Mutations in a minibinder for a HypC-family chaperone

The target is a HypC/HybG/HupF family hydrogenase formation chaperone from Shewanella.

Target sequence: MCLSIPSRIVELHPEEQAVTVETLGVKRKVSSHLMDEQLALDDYVLIHIGFVMNKIDKADAEQSLALYQEIVAKMNEQEAQS

Starting binder: GPVFDLENAITFLELMGELFGLGMSKNPRIVEMQIRIFKRKLRKTKSPEKKDMVRGIIRMLQEYLRLLRAAQ

Folding the sequences together gives this model.
Amino acid sequence: MCLSIPSRIVELHPEEQAVTVETLGVKRKVSSHLMDEQLALDDYVLIHIGFVMNKIDKADAEQSLALYQEIVAKMNEQEAQS
Amino acid sequence: GPVFDLENAITFLELMGELFGLGMSKNPRIVEMQIRIFKRKLRKTKSPEKKDMVRGIIRMLQEYLRLLRAAQ
Repeated sequence: MCLSIPSRIVELHPEEQAVTVETLGVKRKVSSHLMDEQLALDDYVLIHIGFVMNKIDKADAEQSLALYQEIVAKMNEQEAQS
Repeated sequence: GPVFDLENAITFLELMGELFGLGMSKNPRIVEMQIRIFKRKLRKTKSPEKKDMVRGIIRMLQEYLRLLRAAQ
């Protein structure tokens, strides 16, 4: 995976084996069925096709998110100028 | 920079849509990448039940890729 955008867990749904995550201001509910370990609020995770795949360290997640936020801001500037 | 080129920006937004889990991609290269990601997950998964779930997802992606290529 070349471009992994970290997501932060903001809600737990243990009865459904799911979590709600926030990624760059967007919330969505995703499956935790594939995880061998428990998830907690404010964990940072990587997601593919609606499944939590693994946890990542918070510092690494924040560094990656800062980069992606800069990219999105630049793309928005380009669209606004057309 | 390659990120700020309009064509690269469109490609990046398509990849971000798949990374956010918004649905199945119509780009075969992205589906191939997803299959590789789930194969790596399979190697790292210890529970036999969860391994079977990951295998099922891989089989589904492989069949989707075959159908996607046939439709193009």

All structures and outcomes described here are computed predictions, and none is an experimental measurement.

The first candidate carries the binder mutation Q34E, which is expected to enhance affinity. The starting binder has no reliable placement on the target, whereas E34, in the first helix, hydrogen-bonds to target H48 and rests against H48 and I49. A carboxylate may suit the histidine better than a neutral amide does. This candidate becomes the incumbent, the design on which further mutations are made.

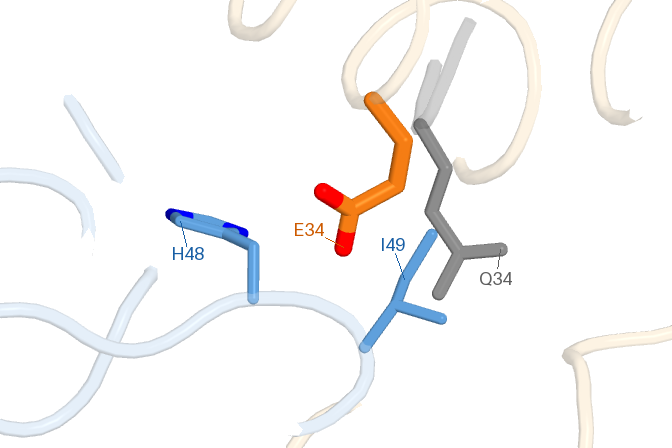
Q34E beside target H48 and I49, with the old side chain gray, the new one orange and target residues blue. Dashes in these pictures mark polar contacts in a single prediction; a bond that most other predictions lack is treated as absent in the text.

With A9G, L19G, G23E and K44R, computed binding goes up. The binder shifts, and its strand position 19 trades packing against target I5 for a glancing contact with K29. Binder R44 grazes target M53 and N54 as well as D36, while positions 9 and 23 make no lasting contact. Removing the leucine may let the binder resettle, but no mutation is isolated. All four are carried forward.

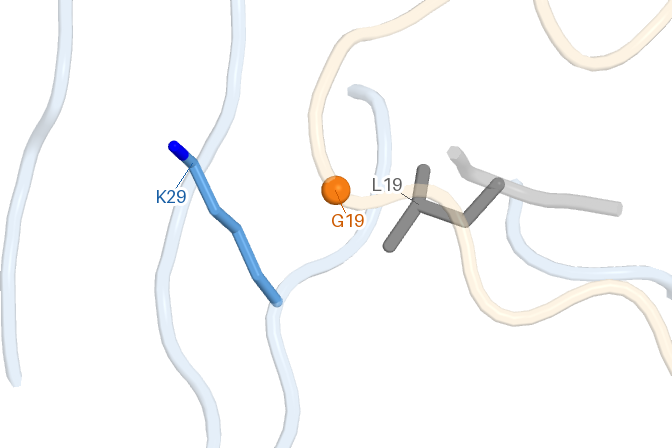
L19G, shown with target K29.

The combination of E34G, K46N and L61F is far inferior by the score. No dependable binding mode remains. In the incumbent, the backbone of loop residue K46 bonds to target D36, and L61 in the second helix meets target I49. E34G is a natural suspect, since glycine removes the partner of target H48 and tends to weaken helices.

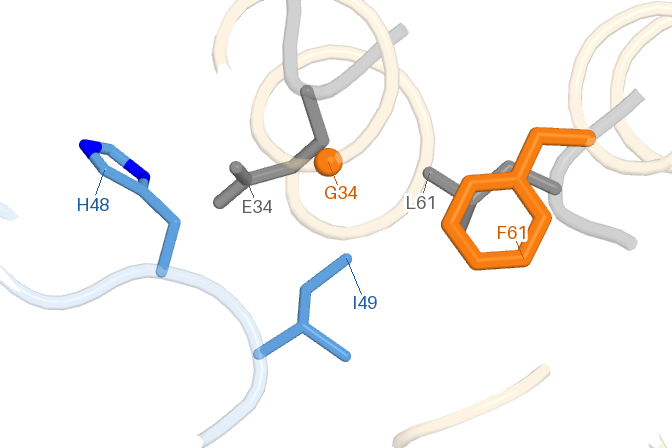
E34G and L61F, shown with target H48 and I49.

R44L with K50Y is expected to reduce affinity greatly. The incumbent's R44 only brushes the target, but its K50 lies along target L34, M35 and D36 and bonds to the backbone of H33 and M35. A rigid ring may fit this loop poorly, although the candidate cannot be placed well enough to tell.

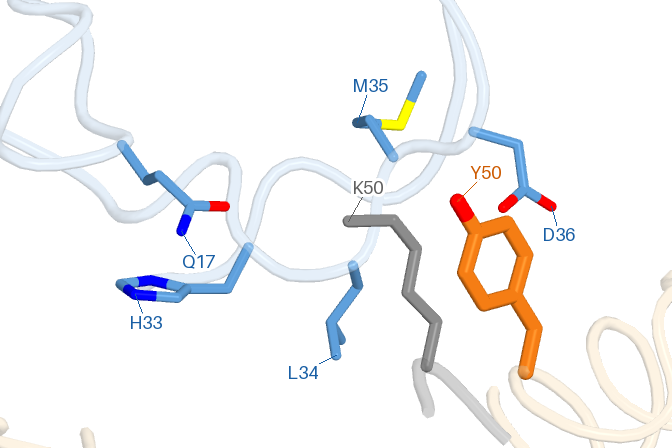
K50Y, shown with target Q17, H33, L34, M35 and D36.

Under E34D and F38L, computed binding goes down sharply. Binder D34 still touches target I49 but loses H48, which suggests that the acid needs glutamate's reach. Binder F38 spans target H48, I49, F51 and M53, whereas leucine reaches only M53. Both mutations thin the contacts of the first helix, and a new bond from binder R44 to target N54 does not compensate.

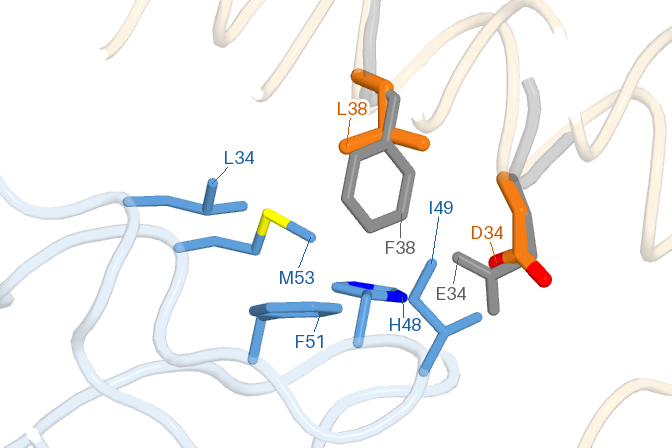
F38L and E34D, shown with target L34, H48, I49, F51 and M53.

The pair F20W and K41E proves far inferior by the score, and the complex is poorly defined. Binder K41 had donated hydrogen bonds to the backbone of target L34 and M53, which a carboxylate cannot do. Binder F20 had only skimmed target K29, V30 and S31, though tryptophan's bulk may also contribute.

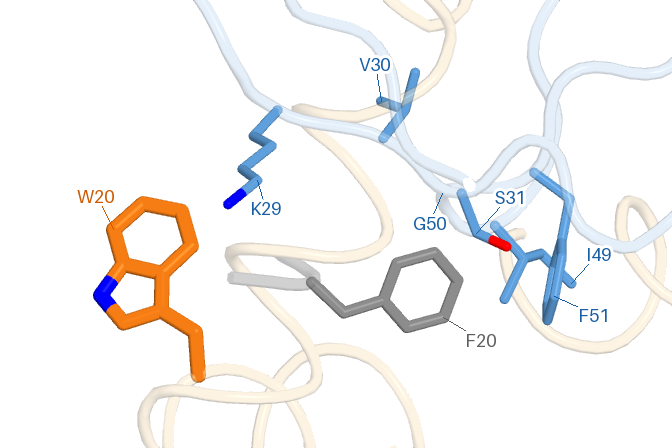
F20W, shown with target K29 to S31 and I49 to F51.

E18F, E34T, F38S and K41Q together bring a large fall in computed binding, with no trustworthy placement. Binder E18 has no stable contact at this stage. The other three positions hold the first helix against target L34, H48, I49, F51 and M53, so shortening them all probably strips away much of its grip.

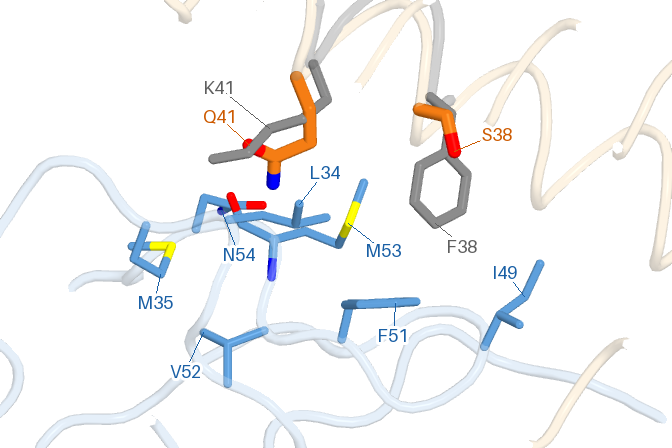
K41Q and F38S, shown with target L34, M35, I49 and F51 to N54.

A candidate bearing F20Y, E34R, K41L and S47A is expected to reduce affinity severely. Its position on the target is uncertain. Binder F20 and S47 had only marginal contacts, so the likelier causes are the reversed charge beside target H48 and leucine's inability to bond to the target backbone as lysine does.

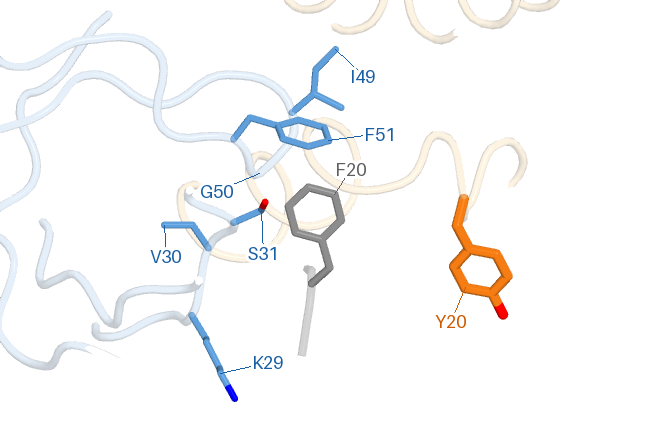
F20Y, shown with target K29 to S31 and I49 to F51.

G21R, K26R and R29F give a candidate that is far superior by the score. Their own contacts do not explain this: binder R21 grazes target I49 where glycine grazed G50, and the other two make no lasting contact. Nearby, binder E23 gains packing against target R28 and I49 and a backbone-to-backbone hydrogen bond with I49. A better-seated third strand may outweigh contacts lost by binder L13 and K50. All three mutations enter the incumbent.

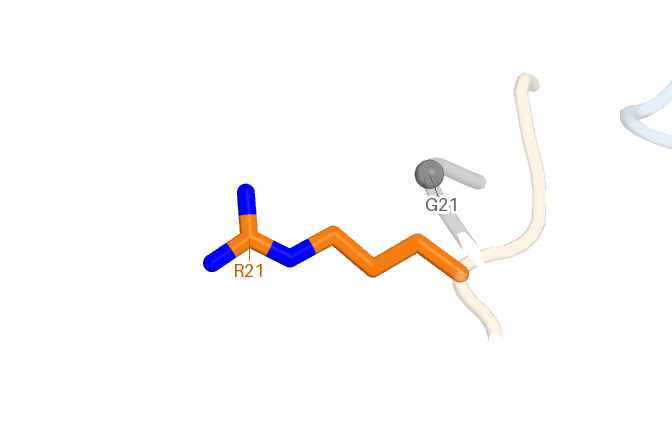
G21R, with no target residue near enough to draw.

With E34F, R44T, S47Y and K50F, computed binding goes down steeply, and no clear binding mode emerges. The incumbent's E34 bonds to target H48, and its R44 and K50 bond to the backbone of target M53 and M35, respectively. Replacing all three while introducing three aromatic rings plausibly spoils both polarity and fit.

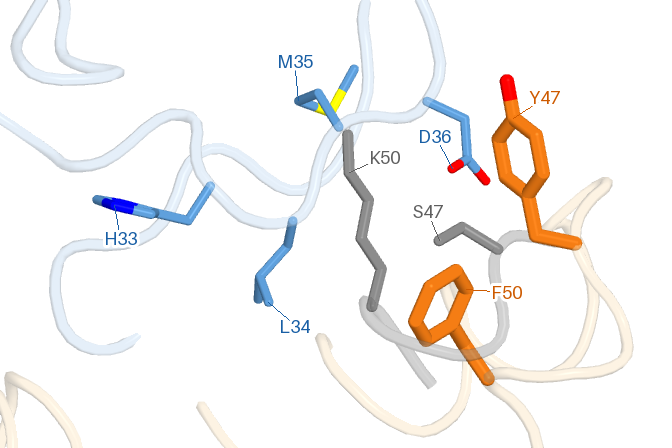
K50F and S47Y, shown with target H33, L34, M35 and D36.

K41L alone is expected to reduce affinity. Leucine still lies against target M53, but it loses contact with L34 and the hydrogen bonds to both residues' backbones. Lysine apparently does two jobs, packing with its hydrocarbon stem and binding carbonyls with its amine, and leucine can do only part of the first.

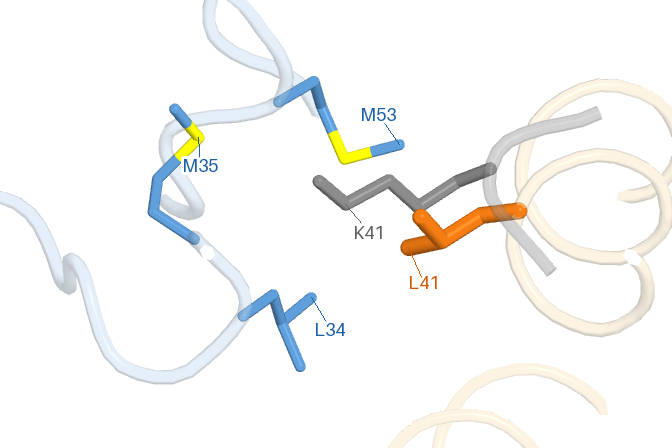
K41L, shown with target L34, M35 and M53.

When M16R and R59Q are introduced, computed binding goes up. Binder loop position 16 gives up its contact with target F51, and position 59 has no stable contact before or after. The benefit seems indirect: binder F20 now covers target F51, which binder F12 also leaves, and binder E18 gains packing and a hydrogen bond with target H33. Both mutations are kept.

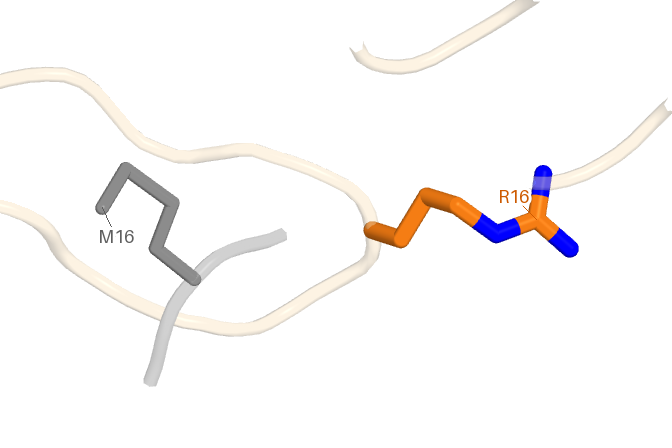
M16R, with no target residue near enough to draw.

L13I, E18K, R26E and K50I leave computed binding about level, and the incumbent stays. Binder K18 loses the hydrogen bond to target H33 but still leans on it. Binder I50 gives up lysine's bonds to the target backbone yet lies along L34, M35 and D36. Binder positions 13 and 26 remain uninvolved. Packing may suffice at 18 and 50, unless opposing effects cancel.

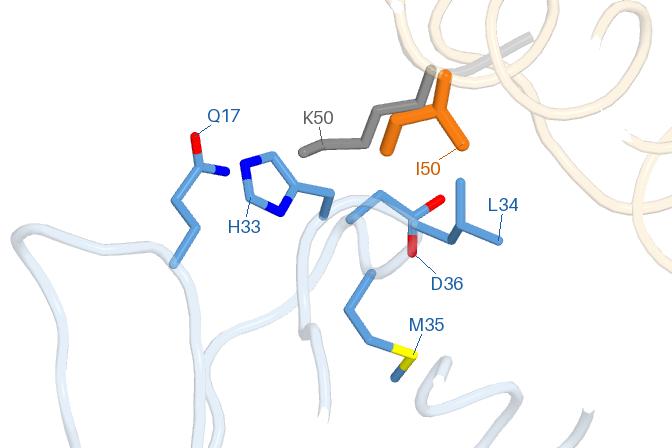
K50I, shown with target Q17, H33, L34, M35 and D36.

The set E18R, E23K, K41Y and L61F is much inferior by the score. Binder R18 leaves target H33 for E15 and E16, and binder Y41 bonds to the backbone of target L34 but no longer to that of M53. Binder K46 and S47 also lose their backbone bonds to target D36. These changes look more important than those at 23 and 61, which meet target I49 much as before.

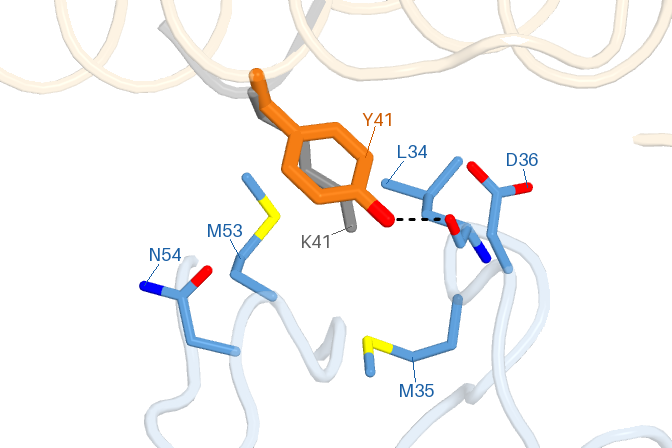
K41Y, shown with target L34, M35, D36, M53 and N54.

The single mutation E18S is expected to reduce affinity substantially. Serine makes no lasting contact with target H33, and binder F20 slips off target H33 and F51 toward A18. Because lysine was tolerated here in combination, a side chain that reaches and rests on H33 seems to matter more than negative charge.

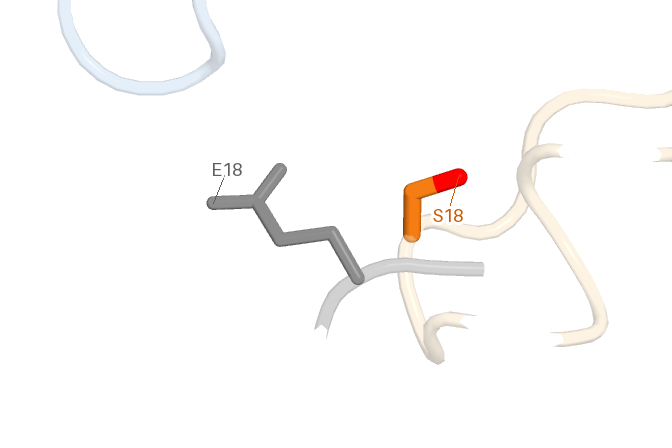
E18S, with no target residue near enough to draw.

Combining E23R, S47P and V54A sends computed binding far down and leaves the binder without a credible placement. Proline lacks an amide hydrogen and constrains the loop, which could break the bond from binder S47 to target D36. Alanine trims a side chain that sat against target L34. The effect of reversing the charge at binder position 23 cannot be separated from these.

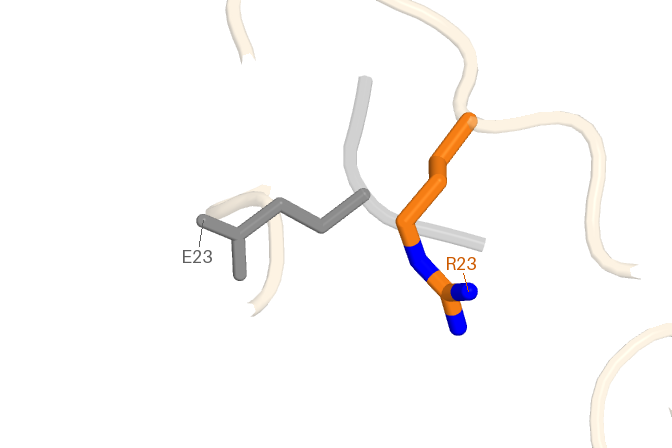
E23R, with no target residue near enough to draw.

A candidate with L22K, E34H and I57V is far inferior by the score. The binder shifts, and its K22 abandons the hydrophobic patch of target I49 and F51 that leucine covered. Binder H34 touches target C2, H48 and I49 but lacks the hydrogen bond, and binder V57 keeps target F51 while losing L34. Binder E18 also parts from target H33. Any of these losses could contribute.

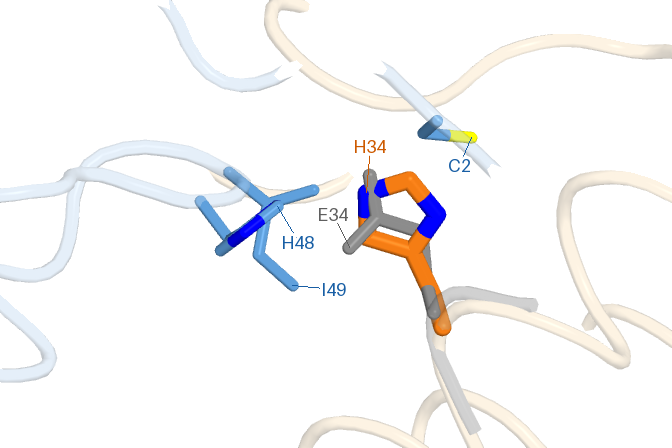
E34H, shown with target C2, H48 and I49.

The best design is therefore the incumbent established by M16R and R59Q, which also carries A9G, L19G, G21R, G23E, K26R, R29F, Q34E and K44R. It is far superior to the start by the score, and its interface is predicted with confidence.

Final binder: GPVFDLENGITFLELRGEGFRLEMSRNPFIVEMEIRIFKRKLRRTKSPEKKDMVRGIIQMLQEYLRLLRAAQ

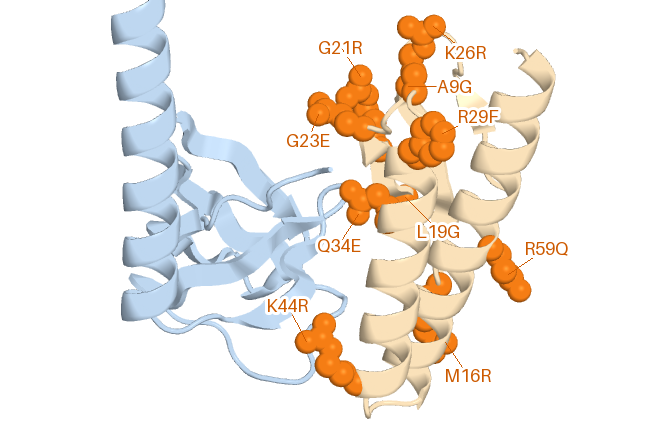
The final complex, with the target pale blue, the binder pale orange and side chains that differ from the start as orange spheres.

The predictions favor a binder that covers target L34, I49, F51 and M53 with hydrophobic side chains, here F20, L22, F38, V54, I57 and L61, although these were varied only in combinations. The clearest evidence concerns three long polar binder residues: glutamate at 34 for target H48, lysine at 41 for the backbone of target L34 and M53, and a residue at 18, such as glutamate, that rests on target H33. Along target H33 to D36, the favored designs have lysine or isoleucine at binder position 50, and the best adds backbone bonds from its loop residues 46 and 47. The predictions argue against serine at 18 and leucine at 41 and, less directly, against replacing E34, shrinking or charging the hydrophobic residues, and placing proline at 47 or an aromatic ring at 50.